The starting design was an antibody Fv modelled against an ABM domain-containing protein from Actinomycetes. Its structure, like every structure and change in binding described here, was computed rather than measured.

Target: MTTLHIDNTVHDYDSWKEAFDRYESFRKERGVRSYRIARDAADPQRVFVDLDFDDAGAATEFRGALEKIWATPLSQSQMIGHGAPMLLDVVVSRTL

Starting design: VH: EVQLVQSGAEVKKPGESLKISCKGSGYISKYAFIHWVRQAPGQRLEWMGSIIRLLGFKAYNQKFKDRFVFSLDTSVSTAYLQISSLKAEDTAVYYCARDYFGRFDYWGQGTTVTVSS VL: DIQMTQSPSSVSASVGDRVTITCSASQGVSHYLNWYQQKPGKAPKLLIYHADKLESGVPSRFSGSGSGTDFTLTISSLQPEDFATYYCQYNLLEPVTFGGGTKLEIK

Backbone model:
């Protein structure tokens, strides 16, 4: 399993979440099987997204699409900044 | 000025095909989602699906997955709706619309399609 | 899928009247509801977006309210050019859905 890890800083979470939600059909078709969105408890404008994929190829292709989305005026208006997306090879996952 | 201009009215027989064009002017088509909406005579507006132009991605209402095909030619800022194996129940006005931040703020003028024997 | 139910299906009113049209969602839609006006033979025109925000160029006699499942469109003083059918719309997560419409007839 490959996770694309995204570290964003946004102006307003609710506005960002609306924009995020508009790509739901695209995420599903491009192989995102699940995702998590978390906000830093100490800095709620910092938003972490983990997108889970079955293989690294799909995650790499999605990273390319994400860079196109970030270039749009909508994304530019909602984001203060973001880190480089990280492709994570999930080596251990456990539920206790 | 932002405009969506659709191709003209069509009269067809059952079993034929057609392709409706929707040409955008100005900056409307660069980043917007384009939607197709159908309205049969005397009926409500019915969402057919959308195109994310930036990504070439198409989402269809499940009702319209079989005979309806969206396409896009970005070089001429034109979206297309192709309908194959036309049936009498395809008689309707077909609209394209721009989705800008969750609202359909510009609509094409509509293309009237009549399918009759 | 979220279903939108409009009420009434038609209404007849006089110029100067206050008219209220309602829209109910089958599930909570927060504020992601828009209102459109459609005149015979014309494309729909956006009036209200995000439940209560007036689109640029739309007369101030139009207003929207509501959140969650129950929404209203109000025309504070009806004008002759307001003869039309009005549609509510949910637009956030697909599918996008429209209400059945409310036909407004002016006496």
């Amino acid at each position: 399993m490959t996770t694309l890890h995204i570290d964003n800083t946004v102006h307003d979470y609710d506005s960002w979440k609306e924009a995020f939600d508009r790509y739901e059909s695209f995420r599903k078709e491009r192989g995102v099987r699940s995702y998590r969105i978390a906000r830093d408890a100490a800095d709620p404008q910092r938003v972490f997204v983990d997108l889970d994929f079955d293989d690294a190829g799909a995650a790499t292709e999605f990273r390319g699409a994400l860079e196109k989305i970030w270039a749009t005026p909508l994304s530019q208006s909602q984001m203060i900044g973001h880190g480089a997306p990280m492709l994570l090879d999930v080596v251990v996952s456990r539920t206790l | 000025e932002v405009q969506l201009v659709q191709s003209g009215a069509e009269v067809k027989k059952p079993g034929e095909s057609l392709k409706i064009s929707c040409k955008g002017s100005g900056y409307i088509s660069k980043y917007a989602f384009i939607h197709w909406v159908r309205q049969a005579p005397g009926q409500r507006l019915e969402w057919m699906g959308s195109i994310i132009r930036l990504l070439g991605f198409k989402a269809y209402n499940q009702k319209f997955k079989d005979r309806f095909v969206f396409s896009l030619d970005t070089s001429v800022s034109t979206a297309y709706l192709q309908i194959s194996s036309l049936k009498a129940e395809d008689t309707a006005v077909y609209y394209c619309a721009r989705d800008y931040f969750g609202r359909f703020d510009y609509w094409g003028q509509g293309t009237t399609v009549t399918v009759s024997s | 899928d979220i279903q939108m139910t409009q009420s009434p299906s038609s209404v007849s009113a006089s110029v100067g009247d206050r008219v209220t049209i309602t829209c109910s969602a089958s599930q909570g839609v927060s504020h992601y509801l828009n209102w459109y006006q459609q005149k015979p033979g014309k494309a729909p025109k956006l009036l209200i977006y995000h439940a209560d925000k007036l689109e640029s160029g739309v007369p101030s006699r139009f207003s929207g309210s509501g959140s969650g499942t129950d929404f209203t469109l109000t025309i504070s003083s009806l004008q002759p050019e307001d003869f039309a059918t009005y549609y509510c719309q949910y637009n956030l997560l697909e599918p996008v859905t429209f209400g059945g419409g409310t036909k407004l007839e002016i006496k």

Numbering runs sequentially along each chain rather than by an antibody scheme. Binder residues are marked heavy or light, and all others belong to the target.

The Fv sat mainly over a helical stretch from Glu18 to Glu29. In CDR-H1, heavy Phe33 lay against Arg22 and Tyr23, and heavy Tyr31 against Thr72 and Pro73. From CDR-H2, heavy Ile52 met Tyr23, heavy Leu55 reached Tyr23, Phe26, Lys68 and Ile69, and heavy Phe57 covered Ser25, Phe26 and Glu29. Heavy Phe101 in CDR-H3 touched Leu74. Light Tyr32, light His50, light Leu92 and light Leu93 lined an acidic strip of Glu18, Asp21 and Glu24, while light Glu94 hydrogen-bonded to Ser25.

The first design carried heavy G102E, under which interaction with the target was predicted to be strongly disfavoured. The glycine in CDR-H3 had only grazed Arg22, and with glutamate the complex could not be placed reliably. Repulsion from nearby Glu18 may have outweighed any attraction to Arg22, though there were no contacts to check this against.

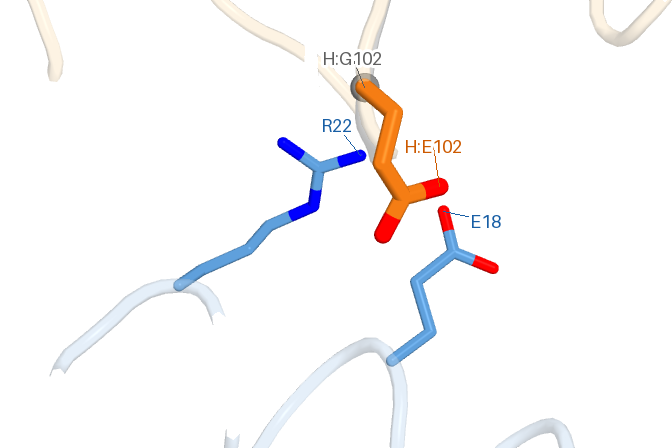
Heavy G102E laid onto the earlier pose near Glu18 and Arg22, with the old side chain gray, the new one orange and target residues blue. Throughout, dashed lines are the polar contacts of just the one model drawn; the text goes by what most predictions agree on, which may be fewer bonds.

The next design combined heavy Y31D, R53I, F101L and G102I, and predicted affinity rose sharply. Where the tyrosine had rested on Thr72 and Pro73, heavy Asp31 hydrogen-bonded to Thr72 and the backbone of Leu74, and made a backbone hydrogen bond to Arg22. A short carboxylate suits such closely spaced donors. Heavy Ile102 lay against Glu18 and Arg22, heavy Leu101 kept the Leu74 contact, and heavy position 53 stayed clear of the target. Heavy Asp99 gained a backbone hydrogen bond to Arg22, while light Leu92 left Glu18. The credit could not be divided, and all four substitutions were carried forward as the running best.

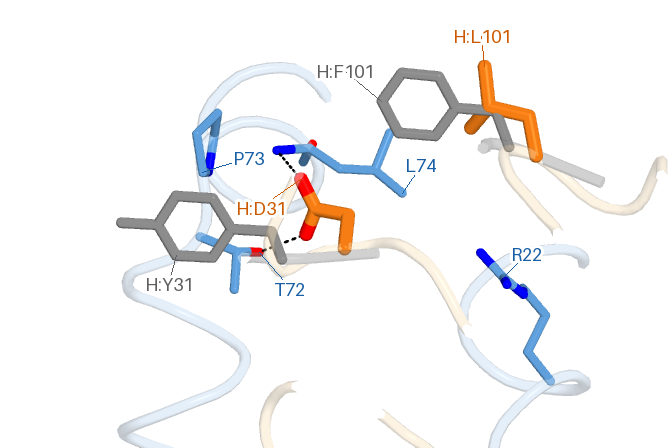
Heavy Y31D and F101L with Arg22, Thr72, Pro73 and Leu74.

With heavy I102N, modelled target engagement was comparable to the running best. Asparagine kept the isoleucine's contact with Arg22 but not Glu18, and heavy Asp99 lost its backbone hydrogen bond. Neither interaction seemed essential, and the position evidently tolerated an uncharged polar side chain. Isoleucine stayed.

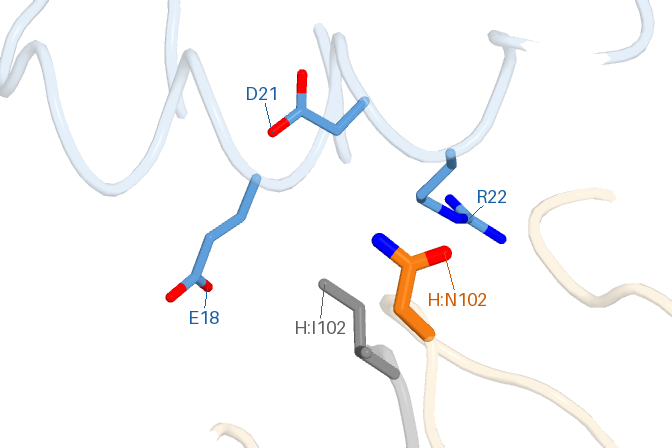
Heavy I102N with Glu18, Asp21 and Arg22.

The design with heavy F33L, F57Y, D99R and L101F was predicted to bind far worse and was dropped. It yielded no dependable structure. In the running best, heavy Asp99 formed a salt bridge with Arg22, so arginine there would plausibly have turned attraction into repulsion. The other substitutions altered residues facing Tyr23, Phe26 and Leu74, however, and could also have contributed.

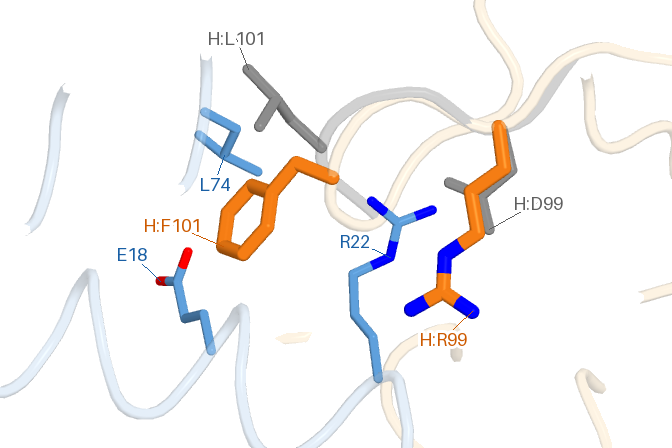
Heavy L101F and D99R laid onto the earlier pose near Glu18, Arg22 and Leu74.

Heavy A32L, D99T and L101F, together with light Y32I, seemed to hurt predicted binding and were not kept. Heavy Thr99 made neither of the aspartate's bonds to Arg22, and heavy Leu32 and heavy Ile102 also lost touch with that residue. The hydrogen bond from heavy Asp31 to Thr72 disappeared. Heavy Phe101 spread beyond Leu74 to Ala19 and Gln78, light Ile32 stayed on Glu18, and light Leu92 returned to it. The added packing apparently failed to repay the lost polar bonds.

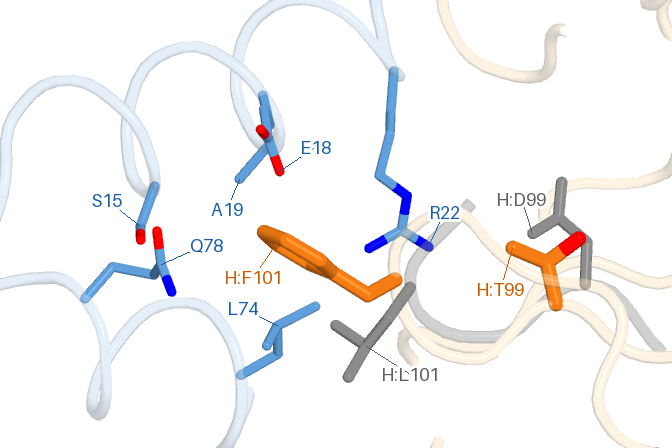
Heavy L101F and D99T with Glu18, Ala19, Arg22, Leu74 and Gln78.

Heavy F57A likely disfavoured complex formation, according to the prediction. The phenylalanine in CDR-H2 had spanned Ser25, Phe26 and Glu29, whereas alanine reached only Phe26. A methyl group presumably covered too little of this helix face, and the ring was retained.

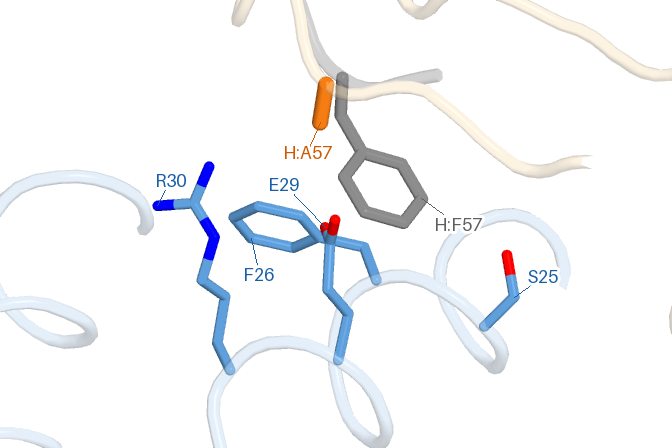
Heavy F57A with Ser25, Phe26, Glu29 and Arg30.

Under heavy D31E, F33H, I52L and L101F, the computed interaction was strongly disfavoured. The longer heavy Glu31 kept a hydrogen bond to Thr72 and added a salt bridge with Arg22, but lost the bond to the Leu74 backbone. Heavy His33 no longer met Tyr23, although heavy Leu52 did, and heavy Phe101 moved from Leu74 to Glu18. Heavy Leu54 left Lys68, while light Leu93 picked up Lys28. The new contacts apparently did not offset this rearrangement, and the set was discarded.

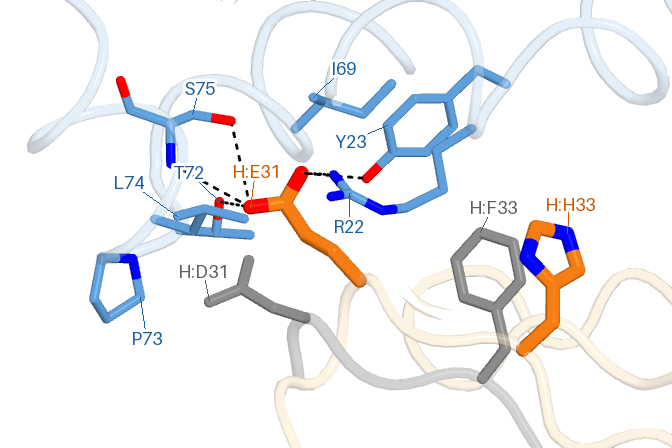
Heavy D31E and F33H with Arg22, Tyr23, Thr72, Pro73 and Leu74.

With heavy F33L alone, predicted affinity went down. Leucine still touched Arg22 but missed Tyr23, heavy Leu54 lost Lys68, and heavy Asp99 lost its backbone hydrogen bond. Hydrophobicity alone seemed insufficient here, with the breadth of a phenyl ring probably helping to bridge Arg22 and Tyr23. Phenylalanine stayed.

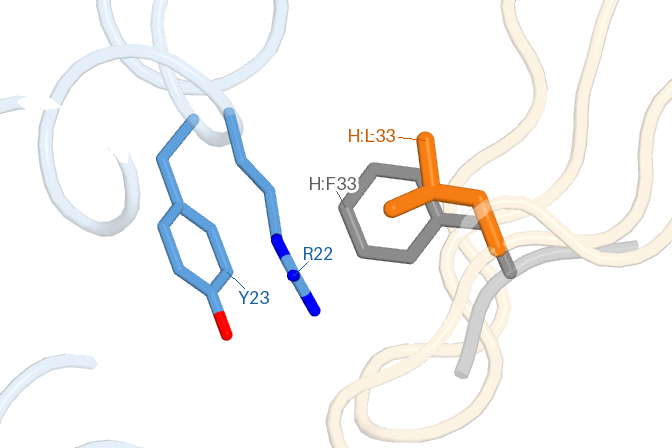
Heavy F33L with Arg22 and Tyr23.

With heavy D31G, modelled engagement was greatly reduced relative to the running best. Glycine preserved the backbone hydrogen bond to Arg22 but none of the aspartate's interactions with Thr72 and Leu74, and heavy Leu54 also came away from Thr72. This single substitution suggested that the aspartate side chain anchored CDR-H1, although glycine's flexibility may have added to the loss. The aspartate remained.

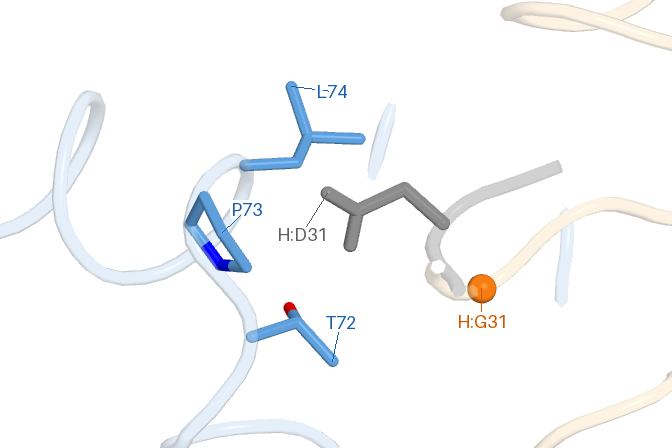
Heavy D31G with Thr72, Pro73 and Leu74.

The light L93I design was predicted to bind better and became the running best. Isoleucine in CDR-L3 lay against Asp21 and Glu24 just as leucine had, and heavy Asp31 lost its packing with Thr72 while keeping the hydrogen bond. The contacts did not explain the gain.

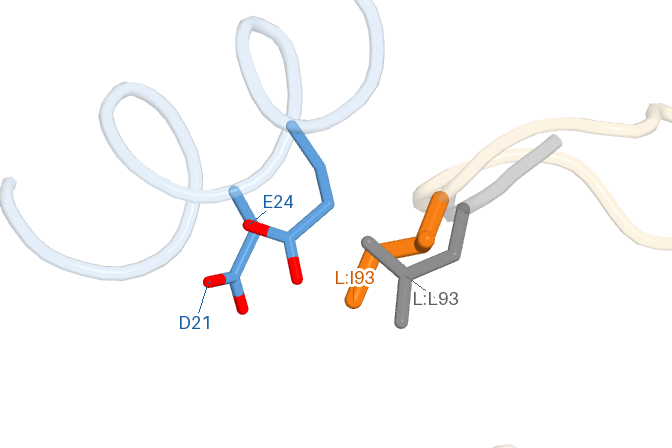
Light L93I with Asp21 and Glu24.

Heavy F57R seemed to hurt predicted binding badly. Arginine still reached Ser25, Phe26 and Glu29, even forming a salt bridge with Glu29, but lost the contact the ring now made with Arg30. Heavy Ile52 left Tyr23, heavy Leu55 left Ala65, and the salt bridge from heavy Asp99 to Arg22 broke. Small gains at heavy Asp31 and heavy Leu101 did not compensate. A flexible cation beside Arg30 was probably a poor replacement for a flat nonpolar ring, and it was not adopted.

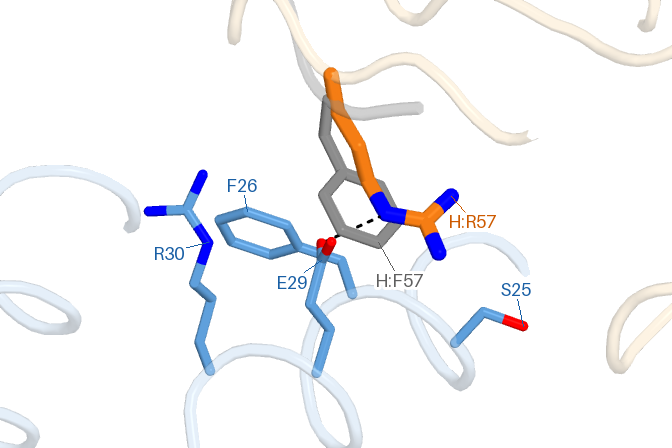
Heavy F57R with Ser25, Phe26, Glu29 and Arg30.

Heavy L55Y, F57N and I102H with light I93K were computed to disfavour complex formation strongly and were set aside. No trustworthy arrangement emerged. Tyrosine may have crowded the space heavy Leu55 filled among Tyr23, Phe26, Ala65 and Lys68, and asparagine removed the neighbouring ring. The effects of the histidine and lysine could not be separated from these.

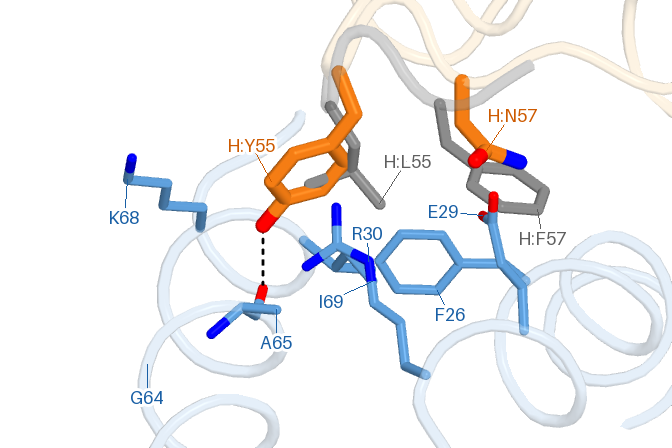
Heavy L55Y and F57N laid onto the earlier pose near Phe26, Glu29, Arg30, Ala65, Lys68 and Ile69.

Under heavy F33W and G56D with light L33V and E94D, the predicted interaction was essentially unaffected. Tryptophan spanned Arg22 and Tyr23 as phenylalanine had, consistent with a preference for a broad aromatic side chain. Light Asp94 preserved the hydrogen bond to Ser25, and heavy position 56 and light position 33 remained away from the target. The running best was unchanged.

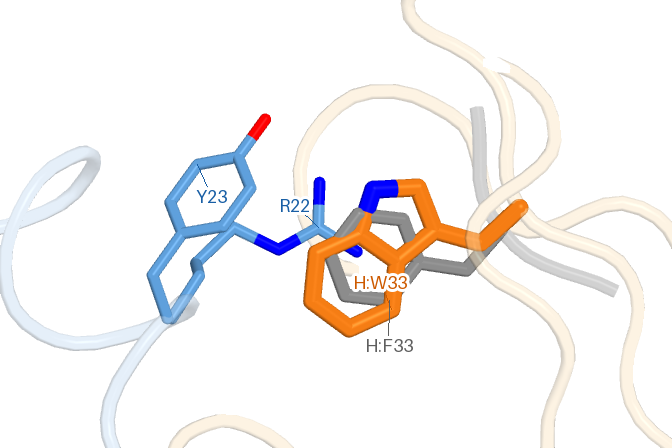
Heavy F33W with Arg22 and Tyr23.

With heavy F33P, L55V and A59N plus light Y32H, predicted affinity fell sharply. Heavy Pro33 lost Tyr23 and only brushed Arg22. Heavy Val55 kept Phe26 but traded Tyr23, Ala65 and Lys68 for Ile69 and a backbone hydrogen bond to Arg30. Heavy Asn59 gained a hydrogen bond to Ser25 as light Glu94 lost its own. Light His32 lacked the tyrosine's hydrogen bond to Glu18, and heavy Asp31 released the Leu74 backbone. Uncovering Tyr23 was one plausible cost among several, and nothing was carried forward.

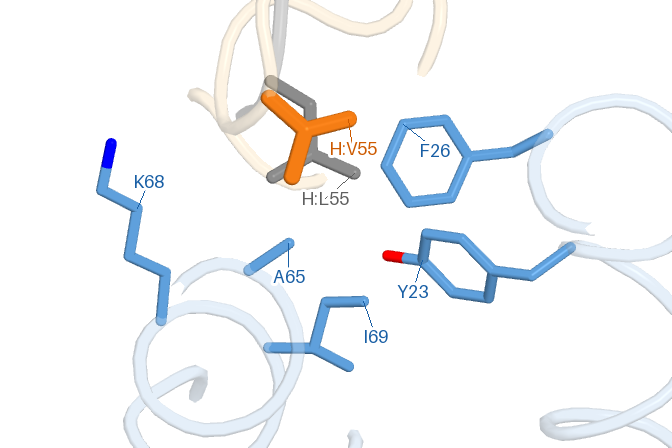
Heavy L55V with Tyr23, Phe26, Ala65, Lys68 and Ile69.

With heavy D31W, F33H and I52L plus light H31L, modelled engagement fell far below the running best, and the position of the Fv was uncertain. Tryptophan could not have reproduced the carboxylate's bonds to Thr72 and Leu74, and both heavy Phe33 and heavy Ile52, which had met Tyr23, were replaced. Light His31 had only skimmed Glu18. No single cause could be assigned, and the design was dropped.

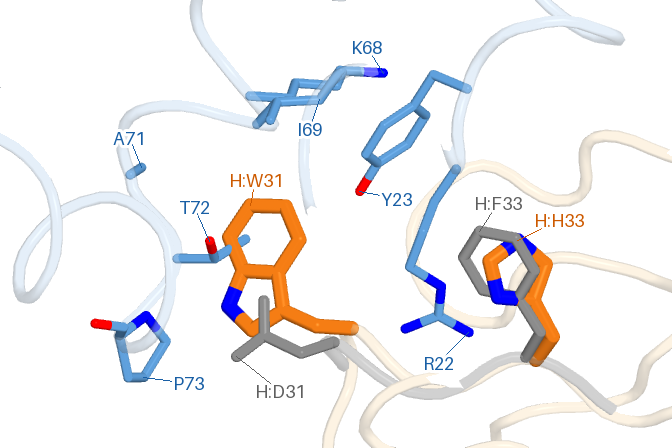
Heavy D31W and F33H laid onto the earlier pose near Arg22, Tyr23, Thr72 and Pro73.

The best design overall carried heavy Y31D, R53I, F101L and G102I with light L93I. It had a confidently modelled interface and was predicted to bind far better than the start.

Final design: VH: EVQLVQSGAEVKKPGESLKISCKGSGYISKDAFIHWVRQAPGQRLEWMGSIIILLGFKAYNQKFKDRFVFSLDTSVSTAYLQISSLKAEDTAVYYCARDYLIRFDYWGQGTTVTVSS VL: DIQMTQSPSSVSASVGDRVTITCSASQGVSHYLNWYQQKPGKAPKLLIYHADKLESGVPSRFSGSGSGTDFTLTISSLQPEDFATYYCQYNLIEPVTFGGGTKLEIK

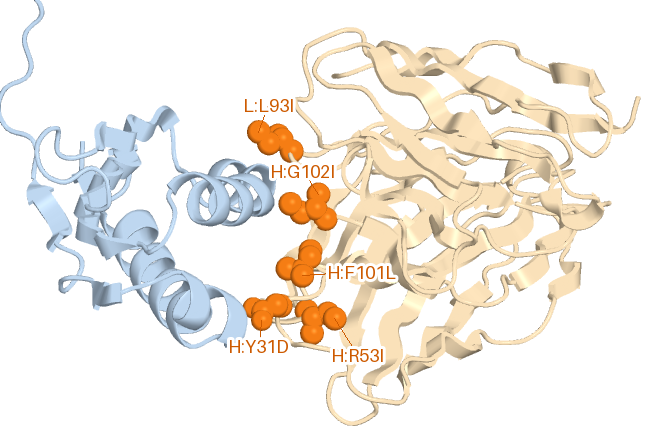
The whole final complex, with the target pale blue, the binder pale orange and side chains that differ from the start as orange spheres.

For this target, the predictions favoured aspartate at heavy 31 to bond with Thr72 and the Leu74 backbone, a broad aromatic at heavy 33 across Arg22 and Tyr23, and phenylalanine at heavy 57 over Phe26 and its neighbours. With less direct evidence, they supported aspartate at heavy 99 opposite Arg22 and aliphatic side chains at heavy 52, 54, 55 and 101 along the nonpolar surface. Heavy 102 accepted isoleucine or asparagine, and light 93 preferred isoleucine to leucine. They argued against glutamate at heavy 102, removing the side chain at heavy 31, shrinking the rings at heavy 33 or 57, and trading established packing for a new salt bridge.